Side-chain chemistry at an antibody interface with the mRNA interferase RelE/StbE

A binder for this site must deal with exposed hydrophobic side chains set among long, flexible, positively charged ones. Covering the former releases ordered water, but burying the latter without a polar partner is costly. The target is the mRNA interferase RelE/StbE from Thermodesulfobacteriota, possibly a single domain of it, and the binder is an antibody Fv. All structures and outcomes here come from computation, and no affinity has been measured.

Target sequence: MAYKIKYTPATLKQLSKLDKPIAKKIMDYMDDRAEHPTGAGKALKGNLKGHWRHRVGNYRVISFIDDDVLTVLVVRIGHRKNVYHK

Starting Fv: VH: EVKLEESGGGLVQPGGSMKLSCVASGFDFDIYQINWVRQSPEKGLEWVAEIANIHDRIVTYYAESVKGRFTISSDKSKRSVYLQMNNLRAEDTGIYFCSLLLGDYDYWGQGTLVTVSS VL: QAVVTQESALTTSPGETVTLTCRSSTGAVLEDNDANWVQEKPDHLFTGLIGGTSDRVPGVPARFSGSLIGDKAALTITGAQTDDEAIYFCALLGRLEIVFGGGTKLTVL

Here is the predicted structure of the unmutated complex.
Amino acid sequence: MAYKIKYTPATLKQLSKLDKPIAKKIMDYMDDRAEHPTGAGKALKGNLKGHWRHRVGNYRVISFIDDDVLTVLVVRIGHRKNVYHK
Amino acid sequence: EVKLEESGGGLVQPGGSMKLSCVASGFDFDIYQINWVRQSPEKGLEWVAEIANIHDRIVTYYAESVKGRFTISSDKSKRSVYLQMNNLRAEDTGIYFCSLLLGDYDYWGQGTLVTVSS
Amino acid sequence: QAVVTQESALTTSPGETVTLTCRSSTGAVLEDNDANWVQEKPDHLFTGLIGGTSDRVPGVPARFSGSLIGDKAALTITGAQTDDEAIYFCALLGRLEIVFGGGTKLTVL
């Protein structure tokens, strides 16, 4: 069962600021989440419960997976050391 | 110099259709987030739709009030974004702006008036 | 559905510092809400001022600054000028939508 991959407007802005190879790598990785929504990602806890962290190079991608509407929503993209802080 | 120019507005009857155009210049048209925003006295500013291009990946979103009736699109060779509006209603009346809202260049066009009236 | 709330009107004087705020009905305004500030002058002349909460649009005077203050987004005008009399809108990003506030009319006397 395939999930739809969506990006918040804020994460589209983050992607637009990355070098083309990196942005493409992140978006290609997330496309694969359509059939494997969690992938090799890690479920997050605390204030990020219900969210998953994915690793793409030196970047971390935070998604929210909504099984009710079969959607993986990318909510944050950041460099590994500061992706968890708001 | 970043510049956005809207066109295509006018008078249309309820149930009719209209296509707005936004011609863009002064930035890289391989990367953008362009939004249609409308203004009316009754509702103030209202976001309508977004089209983003991230290195040839096109992503679109719509306000709930226009889903199924409006289609946002782009033509890279003409550096243009379009808003196809179908099944227009009186509440769609307003001044329609294209904008780089949310981008690094938060620039706005001059607007084009859409009047939906019998 | 989020409601974005701004002061309906504020009055300041030339040379004074004034702060406009932007609140979300769904909770604290965060960096992920990517607060945007837009100025409207007659006749429907919109000029973007701030994006990404604090990033000044190129060409916007340095007296305009954006920040998060407590649980709100804020636009601060340091040393207001008479030409700053306008309506100021904020916009906040939701997950799949953008929501505008009702606007703040700033009067500079």

Numbering is sequential along each chain. Binder residues carry the prefix VH or VL, and unprefixed residues belong to the target. In the starting model, VH lies mainly against helices bearing L12, K13, S16, K17 and M27, while VL reaches P9, A10 and K13, the strand residues K6, H51 and L73, and the loop residue K86. Each variant is compared with the parent sequence, meaning the best design up to that point.

The VH I54R+L102E variant shows greatly reduced predicted binding. In the parent, VH I54 in CDR-H2 rests against S16 and M27, and the backbone of VH L102 in CDR-H3 hydrogen-bonds to K13. The variant cannot be placed reliably on the target. A charge may be unwelcome beside methionine, but either swap could be responsible.

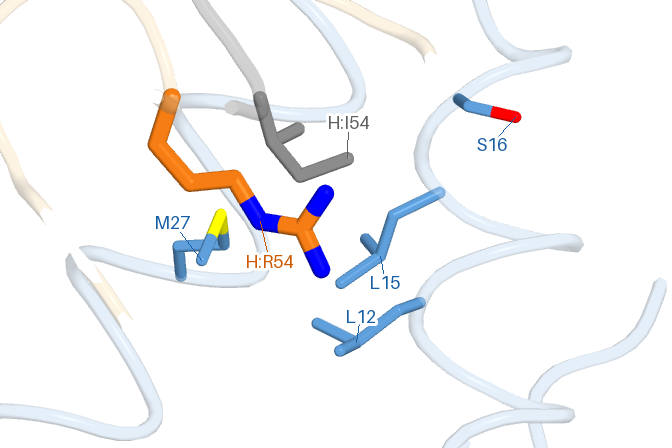
VH I54R near L12, L15, S16 and M27, with the variant laid onto the parent's pose; the old side chain is gray, the new one orange and target residues blue. The close-ups each come from a single predicted structure, whose polar contacts are dashed; the text follows the consensus of the predictions, so the two can differ.

Under VL D32L, the computed affinity falls. This CDR-L1 aspartate forms a salt bridge with K86, whereas leucine only grazes A10 and R76. The hydrogen bond from VL R95 to H51 also disappears. This basic edge of the site appears to suit a carboxylate better than a hydrocarbon of similar size.

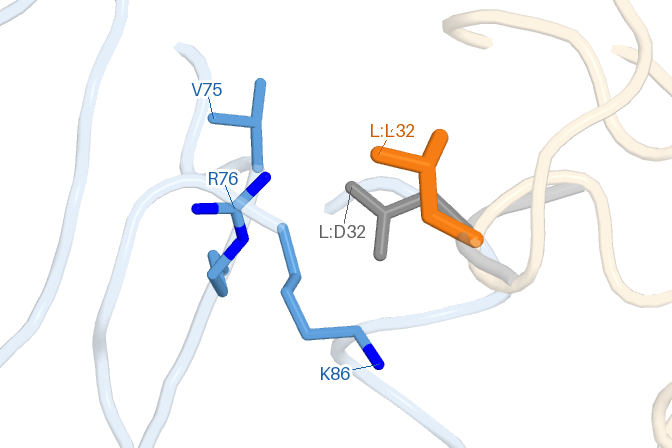
VL D32L with V75, R76 and K86.

The VH L102D swap severely compromises predicted affinity, and no dependable model of the complex results. An acid near K13 might seem attractive, but the parent's hydrogen bond comes from the backbone, so the side chain need not point toward the lysine's charge. Aspartate may distort the loop or be poorly solvated there, which would also fit the earlier glutamate variant.

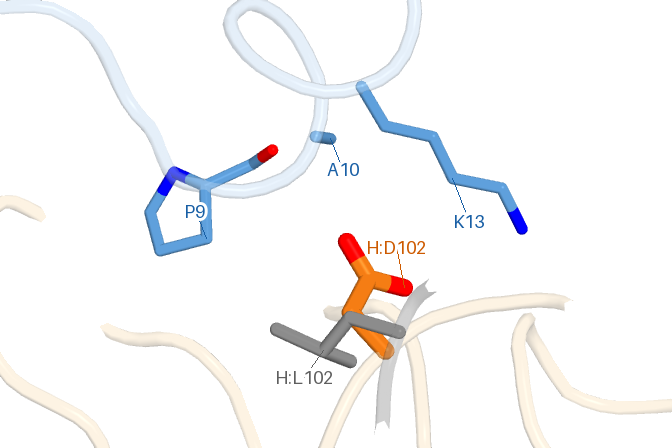
VH L102D with P9, A10 and K13.

The modelled effect of VH I31N+VL S54K on binding is an improvement. In CDR-H1, VH I31 simply leans on S16; asparagine keeps that contact and adds a hydrogen bond to the S16 backbone. VH H55 also gains hydrogen bonds to the backbones of L15 and L18 and a contact with A23. VL position 54, in CDR-L2, makes no lasting contact as serine or lysine. The new polar bonds offer a plausible explanation, although the swaps are not tested separately. Both enter the parent sequence.

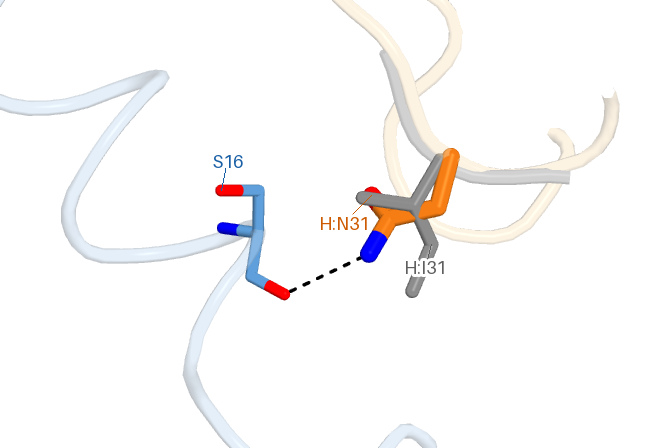
VH I31N with S16.

VH N31I+VL L96E probably improves binding, according to the model. Restoring isoleucine removes the hydrogen bond to the S16 backbone, and VH H55 loses its recent gains. In CDR-L3, VL L96 lies against K6 and L73, whereas glutamate forms a salt bridge with K6, and VL I98 now meets P9. Pairing the lysine's charge plausibly outweighs the lost contacts, though the swap is not isolated. The parent sequence now differs from the start by VL S54K+L96E, and in its model VL D32 pairs with R76.

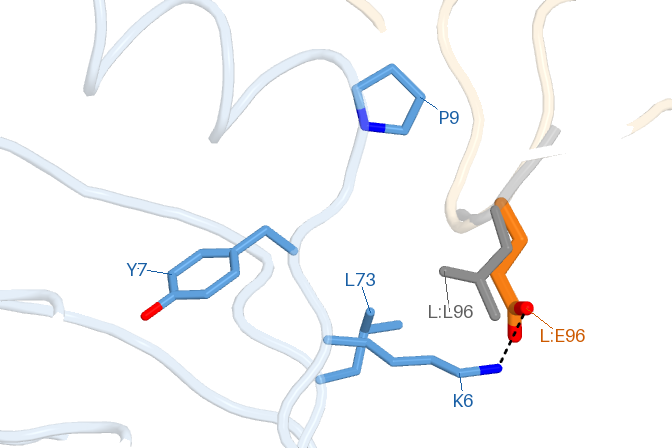
VL L96E with K6, Y7, P9 and L73.

The VL D32Q+R95D variant shows reduced predicted binding. Glutamine turns the salt bridge with R76 into a hydrogen bond. In CDR-L3, VL R95 lies across T8 and L73 and hydrogen-bonds to H51, while the shorter aspartate retains only L73. Both swaps give something up, so the loss cannot be assigned to one.

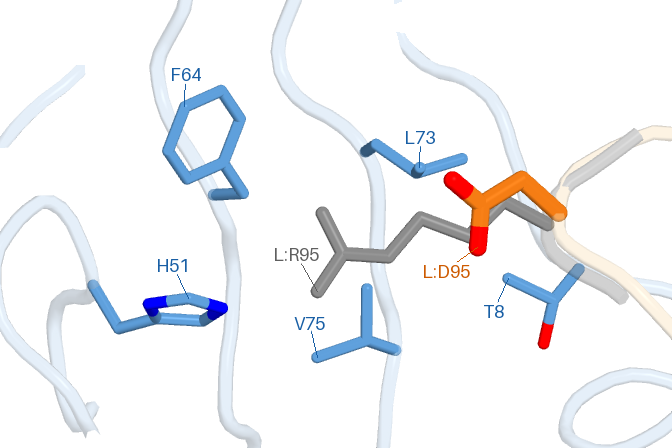
VL R95D with T8, H51, F64, L73 and V75.

Under VL D34E+L93I, the expected affinity moves downward. VL D34 in CDR-L1 both nestles against K13 and pairs with its charge; glutamate keeps only the salt bridge. VL L93 in CDR-L3 covers P9 and A10, but isoleucine reaches only P9, and VL I98 loses its own contact with that proline. Both swaps preserve chemical class, suggesting that side-chain length or branching matters here.

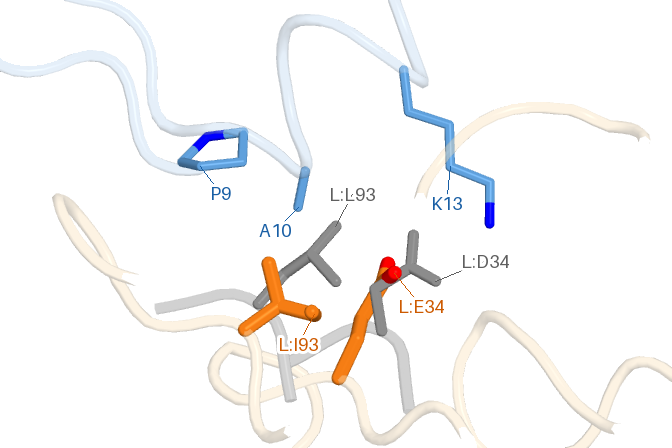
VL D34E+L93I with P9, A10 and K13.

The VL D34N+G94Y pair is predicted to weaken affinity severely, leaving no credible bound arrangement. Asparagine removes the charge that pairs with K13. Tyrosine puts a large ring into CDR-L3 where glycine only brushes T8 and P9. Lost charge pairing, crowding or an altered loop conformation could each contribute.

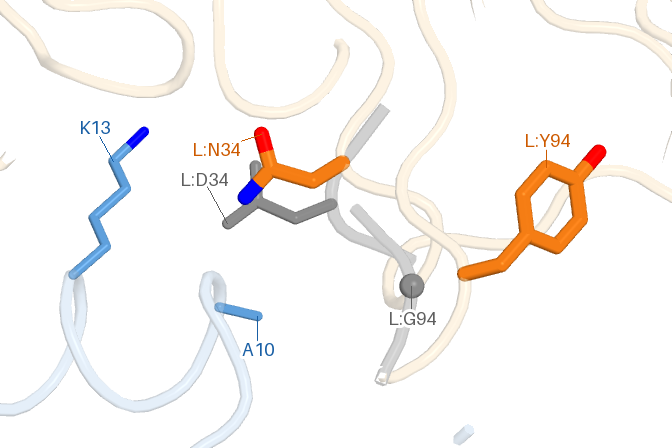
VL D34N+G94Y with A10 and K13.

The computed effect of VL N36S, judged against the parent sequence, is a reduction in binding. The CDR-L1 asparagine makes only marginal contact with K13, and serine makes no consistent contact with the target. VH R57 gains a salt bridge with D28, yet the design still ranks lower. Asparagine may help shape the surroundings of K13, but the contacts explain little.

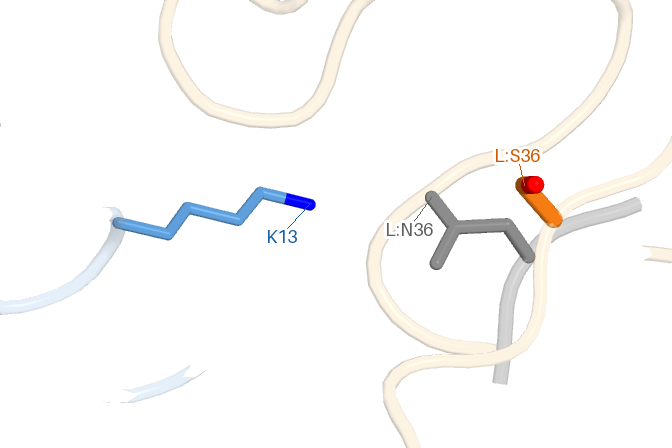
VL N36S with K13.

VH I54L+VL R95F is expected to impair binding greatly. In this parent, VH I54 fits among L12, L15, S16 and M27. Leucine keeps its hydrophobicity but changes its shape, while phenylalanine cannot reproduce the hydrogen bond from VL R95 to H51. With no trustworthy model of the variant complex, the two effects remain entangled.

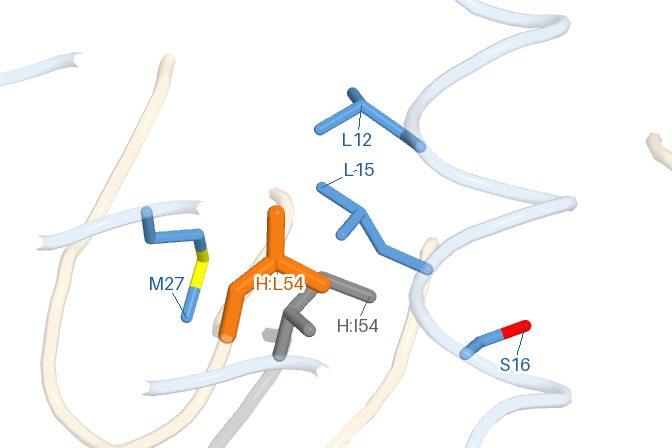
VH I54L with L12, L15, S16 and M27.

The VL D34V variant shows a large drop in predicted binding. Valine loses both the salt bridge and the close contact with K13. The disturbance spreads: VL D32 releases R76, VL L93 leaves A10 and VL I98 leaves P9. New contacts from VH R57 to D28 and VH Y61 to K6 do not compensate. This single swap suggests that the aspartate helps position VL as a whole, consistent with the earlier glutamate and asparagine variants.

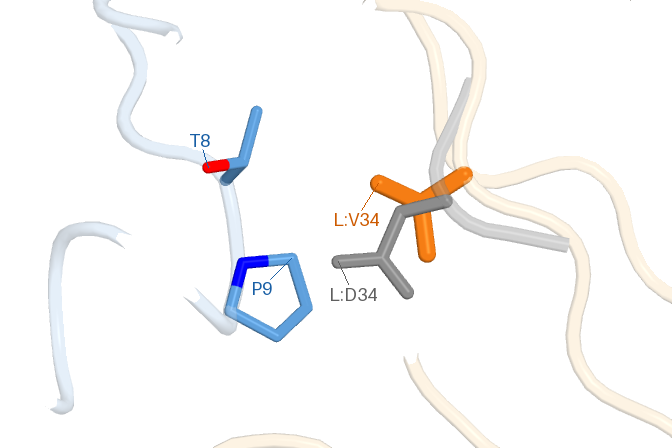
VL D34V with T8 and P9, with the old binder laid onto the new pose.

Under VH L101N+VL R95M, the modelled affinity falls steeply. VH position 101, in CDR-H3, has no sustained target contact as leucine or asparagine. Methionine at VL 95 lies against L73 and V75 but gives up T8 and the hydrogen bond to H51. VH I54 also loses L12, while VH R57 gains D28 and VH Y61 gains K6. Hydrophobic contact may be a poor substitute for the arginine's polar tip, although the VH swap could act indirectly.

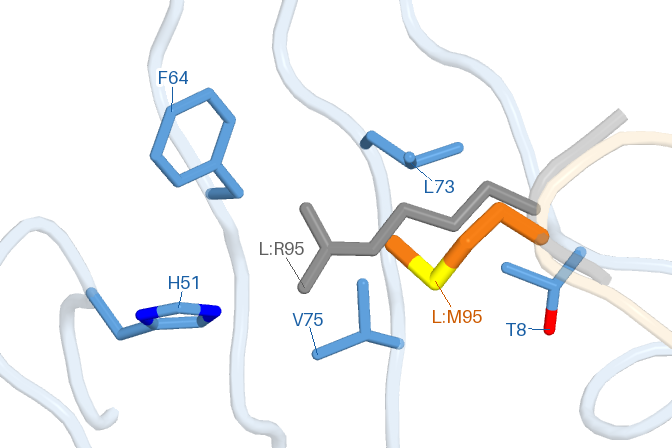
VL R95M with T8, H51, F64, L73 and V75.

The VH I54K+VL N36D pair badly compromises computed affinity, and the binding geometry becomes uncertain. Lysine brings a charge to the largely hydrophobic patch of L12, L15 and M27, as arginine did earlier. Aspartate adds another where VL N36 skirts K13. Either charge may be costly to strip of water, and neither is tested alone.

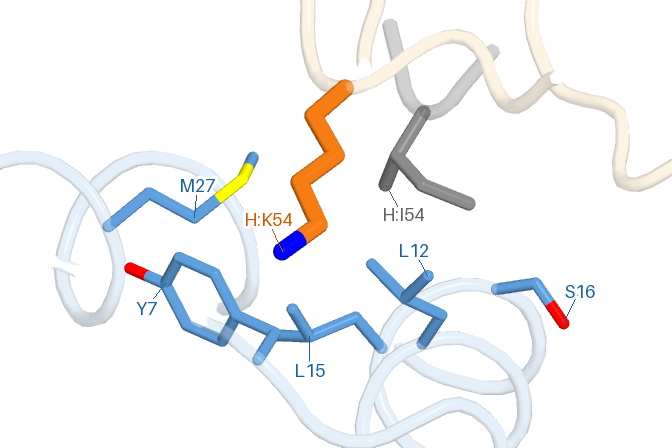
VH I54K with Y7, L12, L15, S16 and M27, with the variant laid onto the parent's pose.

The predicted effect of VH A52D on binding is a large reduction. This CDR-H2 alanine is only just in contact with L12, and the aspartate variant yields no convincing complex. A slight contact need not mean spare room: a larger, charged group may crowd the leucine or disturb the loop.

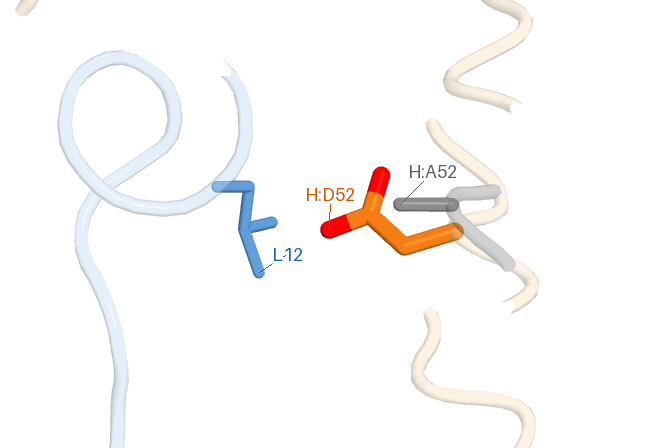
VH A52D with L12, with the variant laid onto the parent's pose.

In the model, VL D32G+R95K probably impairs binding severely, and the Fv finds no well-defined position. Glycine removes the carboxylate that pairs with R76. Lysine preserves the charge of VL R95, but lacks the flat guanidinium group that may be needed to engage H51. The outcome does not separate these losses.

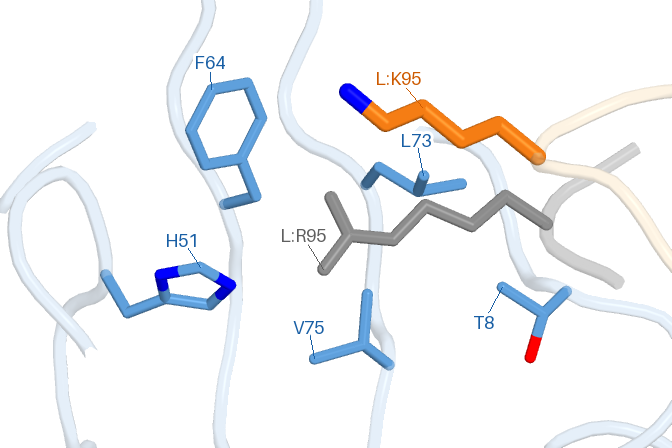
VL R95K with T8, H51, F64, L73 and V75.

The VL R95L variant shows sharply reduced computed binding. Leucine keeps L73 but loses T8 and H51. Elsewhere, VH I54 loses L12 and VL I98 loses P9, while VH R57 pairs with D28 but approaches the like charge of K24. This isolated swap supports the inference that arginine's combination of reach and hydrogen bonding matters, as every replacement tried there accompanies a loss. The contacts do not explain why the aspartate-containing variant suffers less.

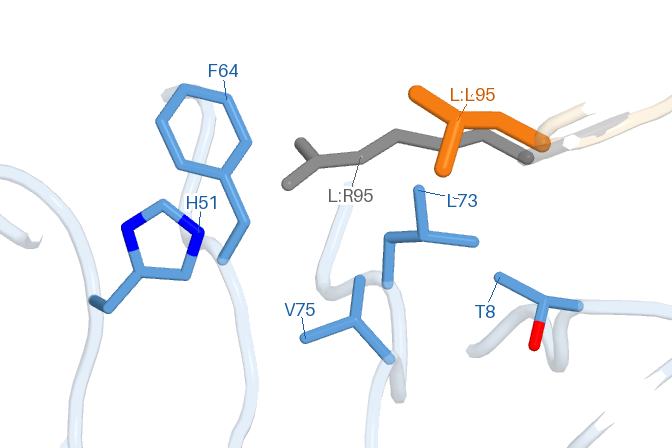
VL R95L with T8, H51, F64, L73 and V75.

Under VH Q33E+A52V, the expected affinity drops greatly, and no reliable complex emerges. VH Q33 in CDR-H1 lies against L12 and K13 and hydrogen-bonds to the backbones of P9 and K13. Glutamate has nearly the same shape but cannot donate hydrogen bonds to backbone carbonyls. Valine, like aspartate before it, enlarges VH 52 beside L12. Either change could account for the result.

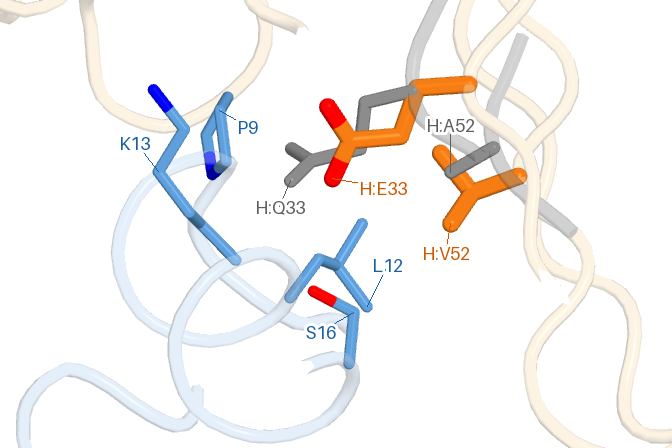
VH Q33E+A52V with P9, L12, K13 and S16.

The VH L101Y swap boosts predicted affinity. Where leucine has no persistent contact, tyrosine lies against K13. VL L93 also gains contact with K13 and VH R57 pairs with D28, while VH Q33 stops pressing against the lysine but keeps its backbone hydrogen bonds. The D28 bridge also appears in poorer variants, so the likelier explanation is the aromatic ring, which can cover the lysine's hydrocarbon stem and may attract its charge. The swap is kept.

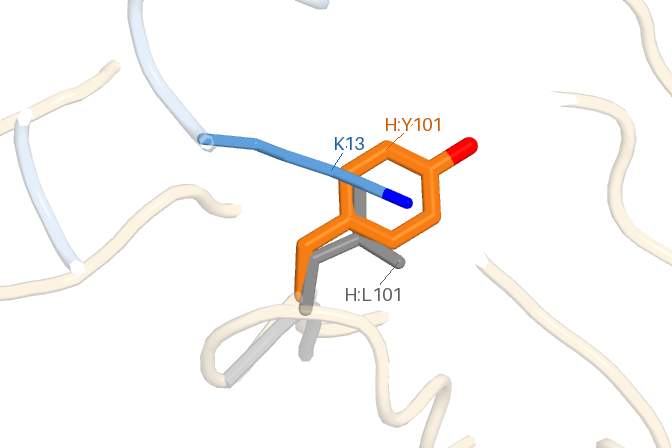
VH L101Y with K13.

This variant is the best design overall. It carries VH L101Y and VL S54K+L96E, ranks far above the start in predicted binding, and has a confidently modelled interface.

Final Fv: VH: EVKLEESGGGLVQPGGSMKLSCVASGFDFDIYQINWVRQSPEKGLEWVAEIANIHDRIVTYYAESVKGRFTISSDKSKRSVYLQMNNLRAEDTGIYFCSLYLGDYDYWGQGTLVTVSS VL: QAVVTQESALTTSPGETVTLTCRSSTGAVLEDNDANWVQEKPDHLFTGLIGGTKDRVPGVPARFSGSLIGDKAALTITGAQTDDEAIYFCALLGREEIVFGGGTKLTVL

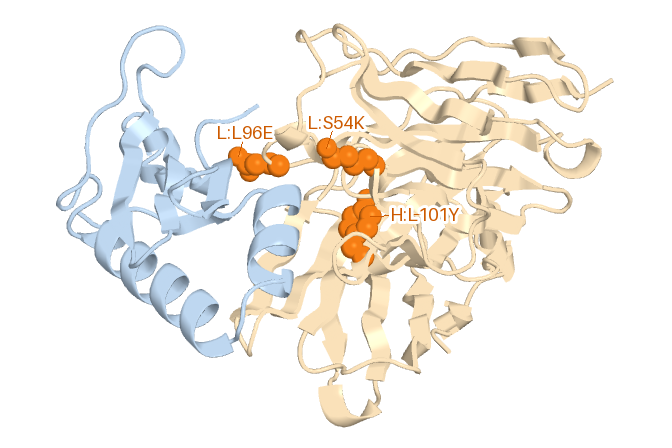
The whole final complex, with the target pale blue, the binder pale orange and side chains that differ from the start as orange spheres.

The predictions favor a binder that surrounds K13, with aspartate at VL 34 for its charge and tyrosine at VH 101 and leucine at VL 93 alongside it. Acids at VL 32 and VL 96 suit R76 and K6, and arginine at VL 95 spans L73 and H51. The modelled helical interface also uses glutamine at VH 33 for backbone hydrogen bonds and isoleucine at VH 54 against M27, though neither is varied alone. VH D104 pairs with K17 and VH R57 with D28 and D31, but these binder positions are untested, and VL K54 has no demonstrated role.

The predictions disfavor hydrophobic replacements for VL D32, D34 and R95, shortening VL N36 to serine, enlarging VH A52 and placing an acid at VH 102. Less certainly, they argue against charge at VH 54. Although the site is basic, negative charge appears useful only where it can reach a specific lysine or arginine without disturbing the surrounding fit.